Student: The target is a DUF3558 domain-containing protein from Streptomyces: MRTRTITAAVTGATLLLALVACDPAAEPTTESKPSAPSSSQPAGLTAKKAAAGLADATGVKTLGDPQDNTAGCSQEAAGEKPHANDCSQLITTDTVSIYEFETPKVAAHWVKQMGKQQDWRQVDRFALAFGARDQALTSDERRDELTRALEALVAKE

The starting nanobody is: EVQLVESGGGLVKPGGSLRLSCAASGFAISDLIMAWFRQAPGKEREFVSAIRRGGSTYYADSVKGRFTISRDNAKNSLYLQMNSLRAEDTAVYYCAAGMYFDPSTGTLYDAVWGQGTLVTVSS

Backbone model:
Amino acid sequence: MRTRTITAAVTGATLLLALVACDPAAEPTTESKPSAPSSSQPAGLTAKKAAAGLADATGVKTLGDPQDNTAGCSQEAAGEKPHANDCSQLITTDTVSIYEFETPKVAAHWVKQMGKQQDWRQVDRFALAFGARDQALTSDERRDELTRALEALVAKE
Amino acid sequence: EVQLVESGGGLVKPGGSLRLSCAASGFAISDLIMAWFRQAPGKEREFVSAIRRGGSTYYADSVKGRFTISRDNAKNSLYLQMNSLRAEDTAVYYCAAGMYFDPSTGTLYDAVWGQGTLVTVSS
Repeated sequence: MRTRTITAAVTGATLLLALVACDPAAEPTTESKPSAPSSSQPAGLTAKKAAAGLADATGVKTLGDPQDNTAGCSQEAAGEKPHANDCSQLITTDTVSIYEFETPKVAAHWVKQMGKQQDWRQVDRFALAFGARDQALTSDERRDELTRALEALVAKE
Repeated sequence: EVQLVESGGGLVKPGGSLRLSCAASGFAISDLIMAWFRQAPGKEREFVSAIRRGGSTYYADSVKGRFTISRDNAKNSLYLQMNSLRAEDTAVYYCAAGMYFDPSTGTLYDAVWGQGTLVTVSS
């Protein structure tokens, strides 16, 4: 199995080098980090950490056989030339697939493209999908619970 | 929005050939893993062939050497050339596009599907 190659997937994290609240650079949206007050959490949440956090939040141990399948959706992780819409990380479990993308814009792109025929749920730069393994059996209530838990994890960044 | 429309199915005699086409819209086919699956009456849908975004191809053992998957990114189309057809190739053939493919099981995850095109191989 290929060791996952996590490119700067965490760059979408709150840590813009330019915490530079540069003067006039723009409307100073001074909070580049979303109300995650606490620490200088630098790289922030990843799909792998999200899987662990969702397991804890829902009580579903490990979400069921978590596997890093990033090479399936990232050309760079598969050892090929990088592609603009690559995922940064993908963790697949029996319960849900957790996609991480470079930015919320890339996540929104994929959620829009895939969501007409499938249940895809965006949370920031992540997307939850239910089209692998037996994930179709994950109930709507569980899907909502997973989505809310991920929202909470992202908010704490 | 992703749409996949298959064509090219029909009736053919054993030993004959058909070429299936799948026109994709709403995305560039180079962005997803493209695949063909088939479902014979009364059976589960089964993997036939896949092509990854970087161009690597995969085939079910039952079709290796007889079927060839290809794509034309400029026409945004996927193809399946089927040669030396046999009665057991009779099935509805589906085009699929997915985010993740597991070659060890022939499974395409998070896939969107076309409506299918019927191939009947009969004397």

Tutor: Every structure here is predicted, and every effect reflects a model's judgment of the interface, not a measurement.

Student: Numbering each chain sequentially, what does Y58N+Y100P do to the binder?

Tutor: Y58 in CDR2 has no steady contact, while Y100 in CDR3 hydrogen-bonds to target N69 and rests against G72 and L90. The design ranks lower, with no reliable pose. Proline may distort the loop, though either edit could be responsible.

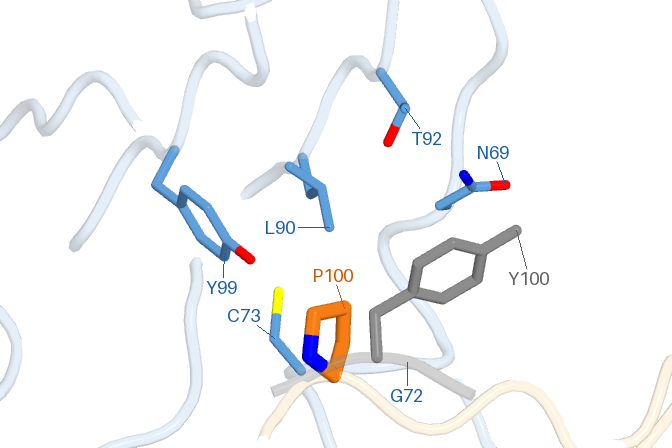
Y100P near target N69, G72 and L90, with the old side chain gray, the new one orange and target residues blue. In every panel, a dashed line is a polar contact in that particular model; the discussion ignores those that don't recur across predictions.

Student: What about L32F+R52N?

Tutor: L32 in CDR1 touches target W110, and R52 in CDR2 hydrogen-bonds to the backbone of target A71. The ranking is about the same, so the start remains the reference. F32 reaches target W110 and M114, N52 grazes target E80, and the shifted binder loses R53's salt bridge to target D86. Gains and losses may cancel.

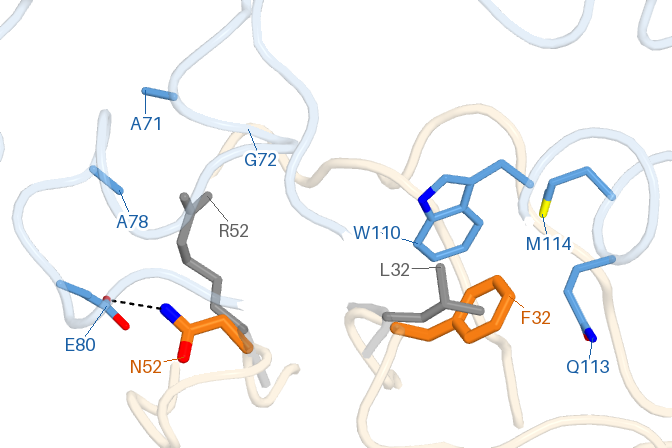
L32F+R52N with target A71, E80, W110 and M114.

Student: And S30Q+I33L?

Tutor: These CDR1 residues only brush target H83 and G72, respectively. Predicted affinity is essentially unchanged. The pose moves and neither replacement finds a steady partner, suggesting that both positions contribute little here.

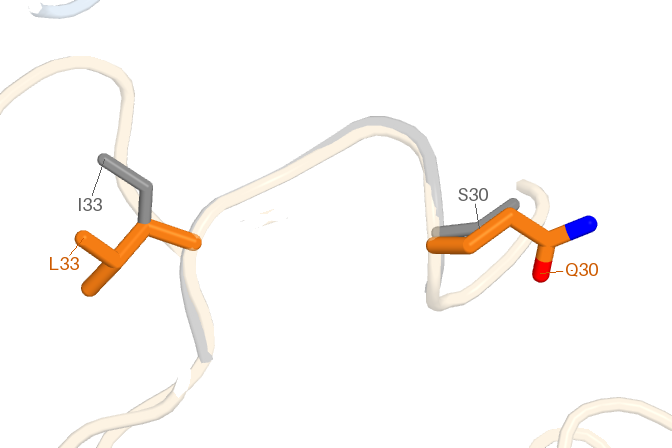
S30Q+I33L, with the old binder overlaid on the new pose and no target residue close enough to draw.

Student: How does S30V+R53S fare?

Tutor: S30 skims target H83. R53 in CDR2 lies against target C73 and Q75, hydrogen-bonds to C73's backbone and forms the salt bridge with D86. The pair is expected to hurt. No dependable pose emerges, plausibly because serine lacks arginine's reach and charge.

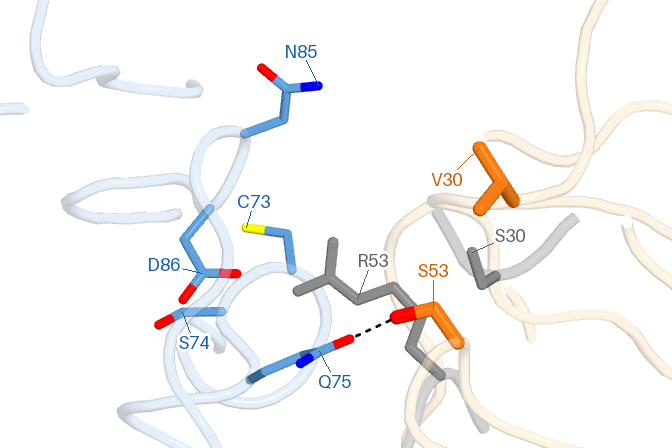
S30V+R53S with target C73, Q75 and D86.

Student: What happens with F27L+R52F?

Tutor: F27 in CDR1 grazes target Q113, and R52 bonds to target A71's backbone. The design ranks about level with the reference. In a shifted pose, L27 settles against target Q113, F52 has no stable contact, and binder R53 loses its salt bridge. Neither lost polar contact seems indispensable.

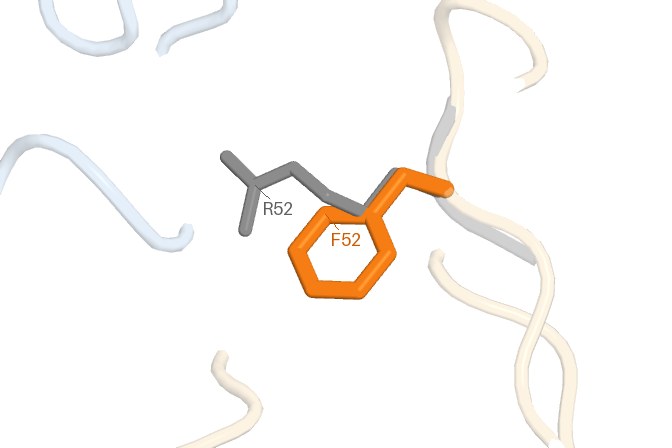
R52F, with the old binder overlaid on the new pose and no target residue within drawing range.

Student: And D31S+R53Q?

Tutor: D31 in CDR1 hydrogen-bonds to target H83 and touches W110, while R53 engages target C73, Q75 and D86. Predicted affinity is lower, and the binder's placement is uncertain. Removing both charged side chains may weaken this polar patch, but their effects cannot be separated.

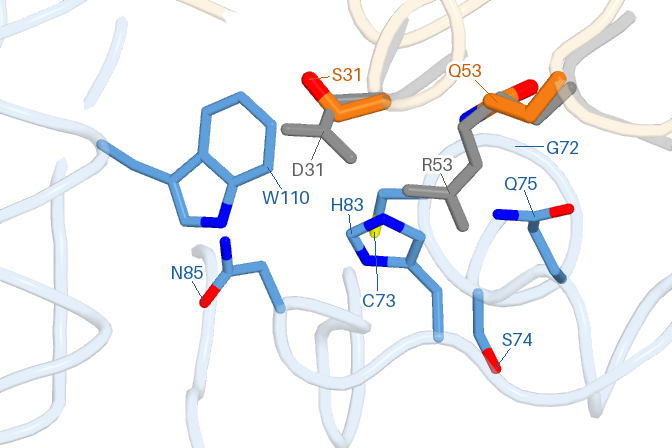
D31S+R53Q with target C73, Q75, H83 and W110.

Student: What about M99V+D110H in CDR3?

Tutor: M99 nestles against target Y99, W110 and W120. Binder D110 hydrogen-bonds to target Y99, Q118 and G131, partly through its backbone, and touches W120. This ranks lower, without a trustworthy pose. Valine may underfill the aromatic patch, and histidine may not reproduce aspartate's bonds.

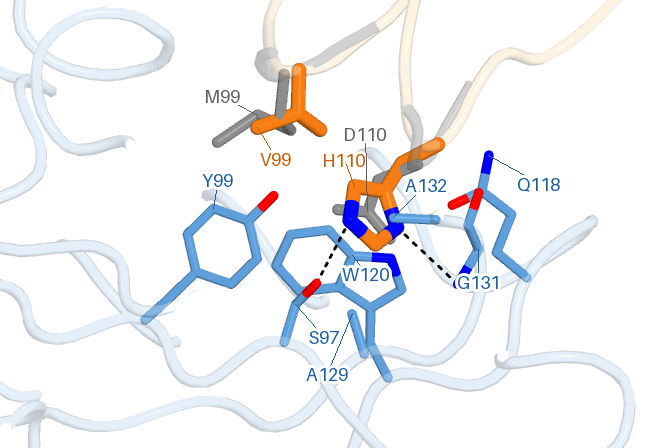
M99V+D110H with target Y99, Q118, W120 and G131.

Student: What does R52Y+Y100A do?

Tutor: R52 bonds to target A71's backbone, and Y100 contacts target N69, G72 and L90. The design ranks far higher and becomes the reference. Y52 brushes target A71 and G72, and A100 sits against G72. The pose shifts, with binder Y109 moving from target A132 to T92, and binder D110 gaining a hydrogen bond to target S97 while leaving W120. A small residue at 100 may let CDR3 settle differently, though neither edit is isolated.

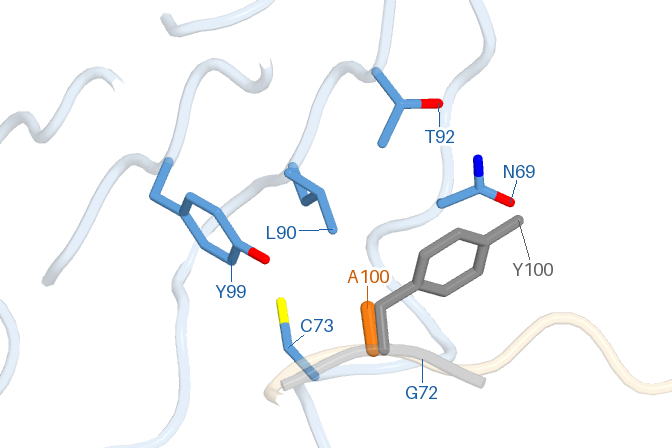
Y100A with target N69, G72 and L90.

Student: How about D102Y+D110T?

Tutor: In CDR3, D102 scarcely reaches target N69, while D110 now hydrogen-bonds to target S97 and Y99 and forms a salt bridge with R133. Predicted affinity is far lower, with no reliable pose. Neutral threonine probably cannot sustain that network, although D102Y may contribute.

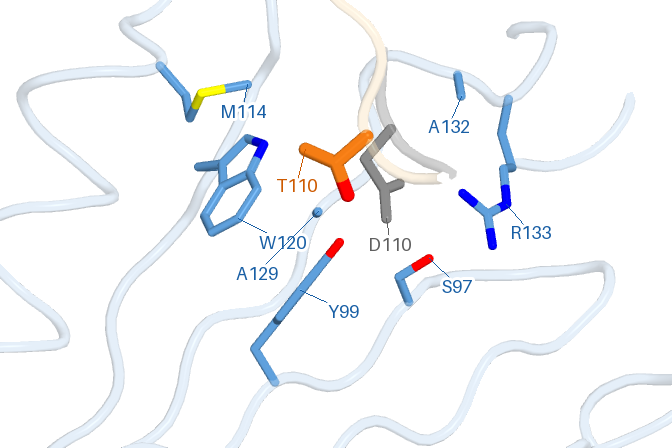
D110T overlaid on the reference pose, with target S97, Y99 and R133.

Student: And M99A+A100Q?

Tutor: M99 contacts target Y99, F101, W110 and W120, and A100 touches target G72. This ranks far lower. A99 keeps only the two tryptophans. Q100 hydrogen-bonds to target T92, S97 and Y99, while binder D110 loses its bond to S97. Alanine may leave a cavity, and glutamine may compete for the aspartate's partners.

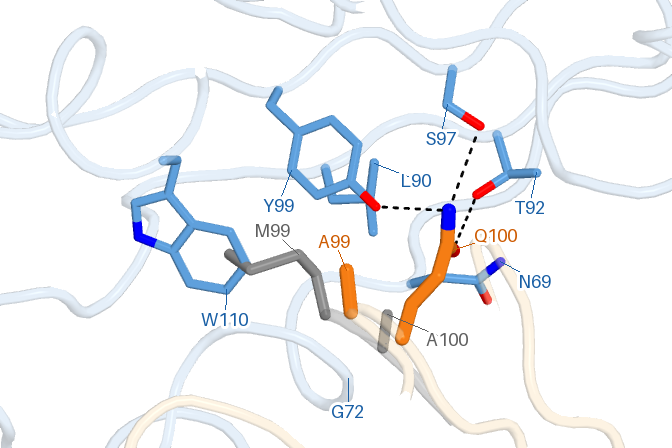
M99A+A100Q with target T92, S97, Y99 and W110.

Student: What about M99P+A100D?

Tutor: Again, M99 starts against the target's four aromatic residues and A100 against its G72. The edits are expected to hurt greatly. P99 gains a backbone hydrogen bond to target C73 but misses F101, and D100 bonds to target N69 and T92. Binder D110 again loses target S97. The new bonds apparently cannot offset the disrupted contacts.

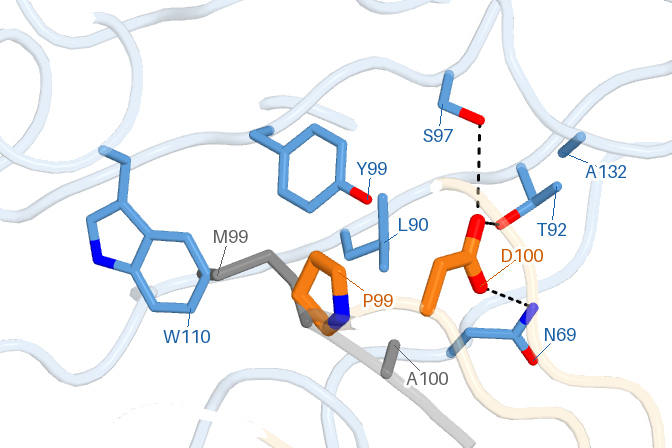
M99P+A100D with target N69, T92, Y99 and W110.

Student: How does S56H+D110F compare?

Tutor: S56 in CDR2 lightly touches target E80, and D110 holds target S97, Y99 and R133. The design ranks far lower and cannot be placed with confidence. Phenylalanine's side chain offers neither charge nor hydrogen bonds, a likely cost, though S56H could also matter.

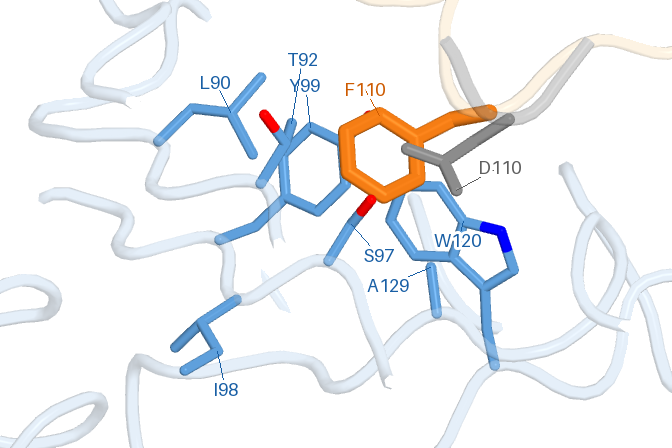
D110F overlaid on the reference pose, with target S97, Y99 and W120.

Student: And Y52L+M99I?

Tutor: Y52 skims target A71 and G72, and M99 occupies the aromatic patch. Predicted affinity is far higher, and both edits carry forward. L52 has no steady contact, while I99 touches the same four aromatics. Binder F101 gains a backbone hydrogen bond to target G72, and binder R53 and A100 meet target H83 and C73, respectively. Isoleucine may fill the patch with less flexibility than methionine, but the credit belongs to the pair.

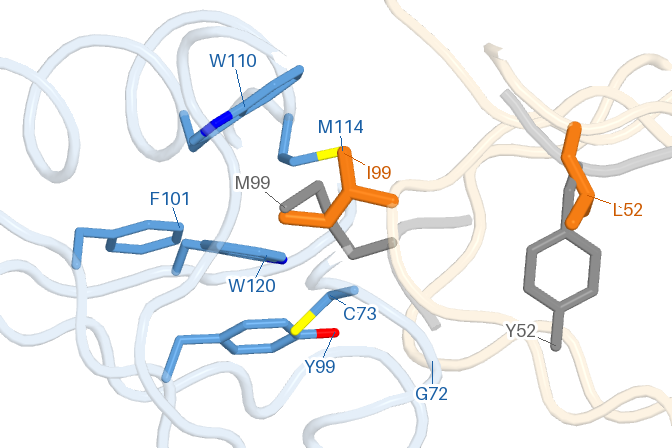
Y52L+M99I with target Y99, F101, W110 and W120.

Student: What does L52Y+Y58N do?

Tutor: Neither old CDR2 residue holds a steady target contact. This design ranks higher and becomes the reference. In a shifted pose, Y52 lies against target Q75, A78 and E80, while N58 has no regular partner. Binder D31 gains target H109 and W110, and binder I33 meets target Q75. Tyrosine's broad ring may suit this surface, and the contacts reveal no role for N58.

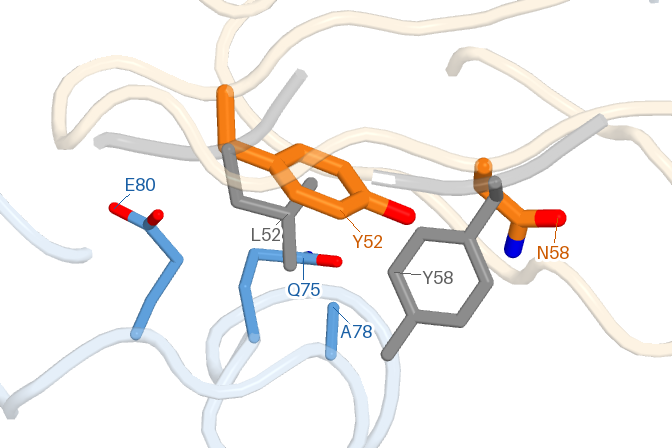
L52Y+Y58N with target Q75, A78 and E80.

Student: What about A28T+A100P?

Tutor: A28 in CDR1 hydrogen-bonds through its backbone to target Q113. A100 lightly touches target residues including G72, C73, L90 and Y99. Predicted affinity is far lower. T28 only grazes Q113, while P100 presses against those four residues. The pose shifts, separating binder I33 from target Q75 and binder Y52 from target A78. Proline may crowd or constrain the loop, and the lost backbone bond may add to the cost.

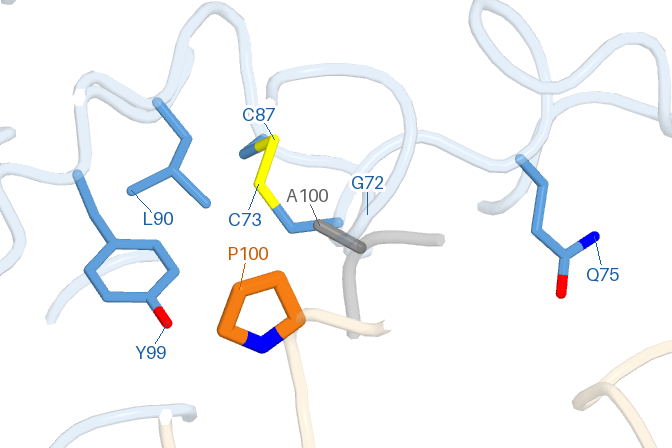
A100P with target G72, C73, L90 and Y99.

Student: Which design ranks highest overall?

Tutor: The one carrying R52Y+Y58N+M99I+Y100A, which ranks far higher than the start and has a confidently predicted interface: EVQLVESGGGLVKPGGSLRLSCAASGFAISDLIMAWFRQAPGKEREFVSAIYRGGSTNYADSVKGRFTISRDNAKNSLYLQMNSLRAEDTAVYYCAAGIAFDPSTGTLYDAVWGQGTLVTVSS

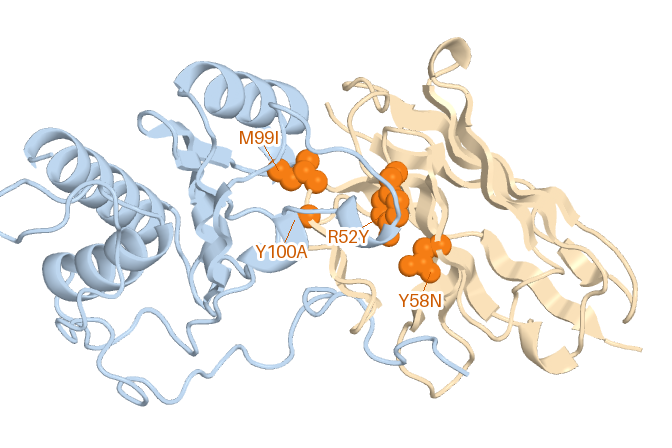
The final complex, with the target pale blue, the binder pale orange and the side chains of R52Y+Y58N+M99I+Y100A as orange spheres.

Student: What does this target want from a binder?

Tutor: In CDR3, the predictions favor a substantial hydrophobic side chain at 99, here isoleucine, against target Y99, F101, W110 and W120. They favor a small alanine at 100, and aspartate at 110 to engage target S97, Y99 and R133. Binder Y109 adds contact with target N69, L90 and T92.

In CDR2, they favor keeping positively charged R53 beside target D86. Position 52 is more tolerant, with tyrosine covering target Q75, A78 and E80 in the top design. In CDR1, D31 and L32 rest against target W110.

The predictions disfavor designs that replace binder R53 or D110, put valine, alanine or proline at 99, or put proline, glutamine or aspartate at 100, even where new hydrogen bonds appear. Because the edits come in pairs, each preference at a single position remains an inference.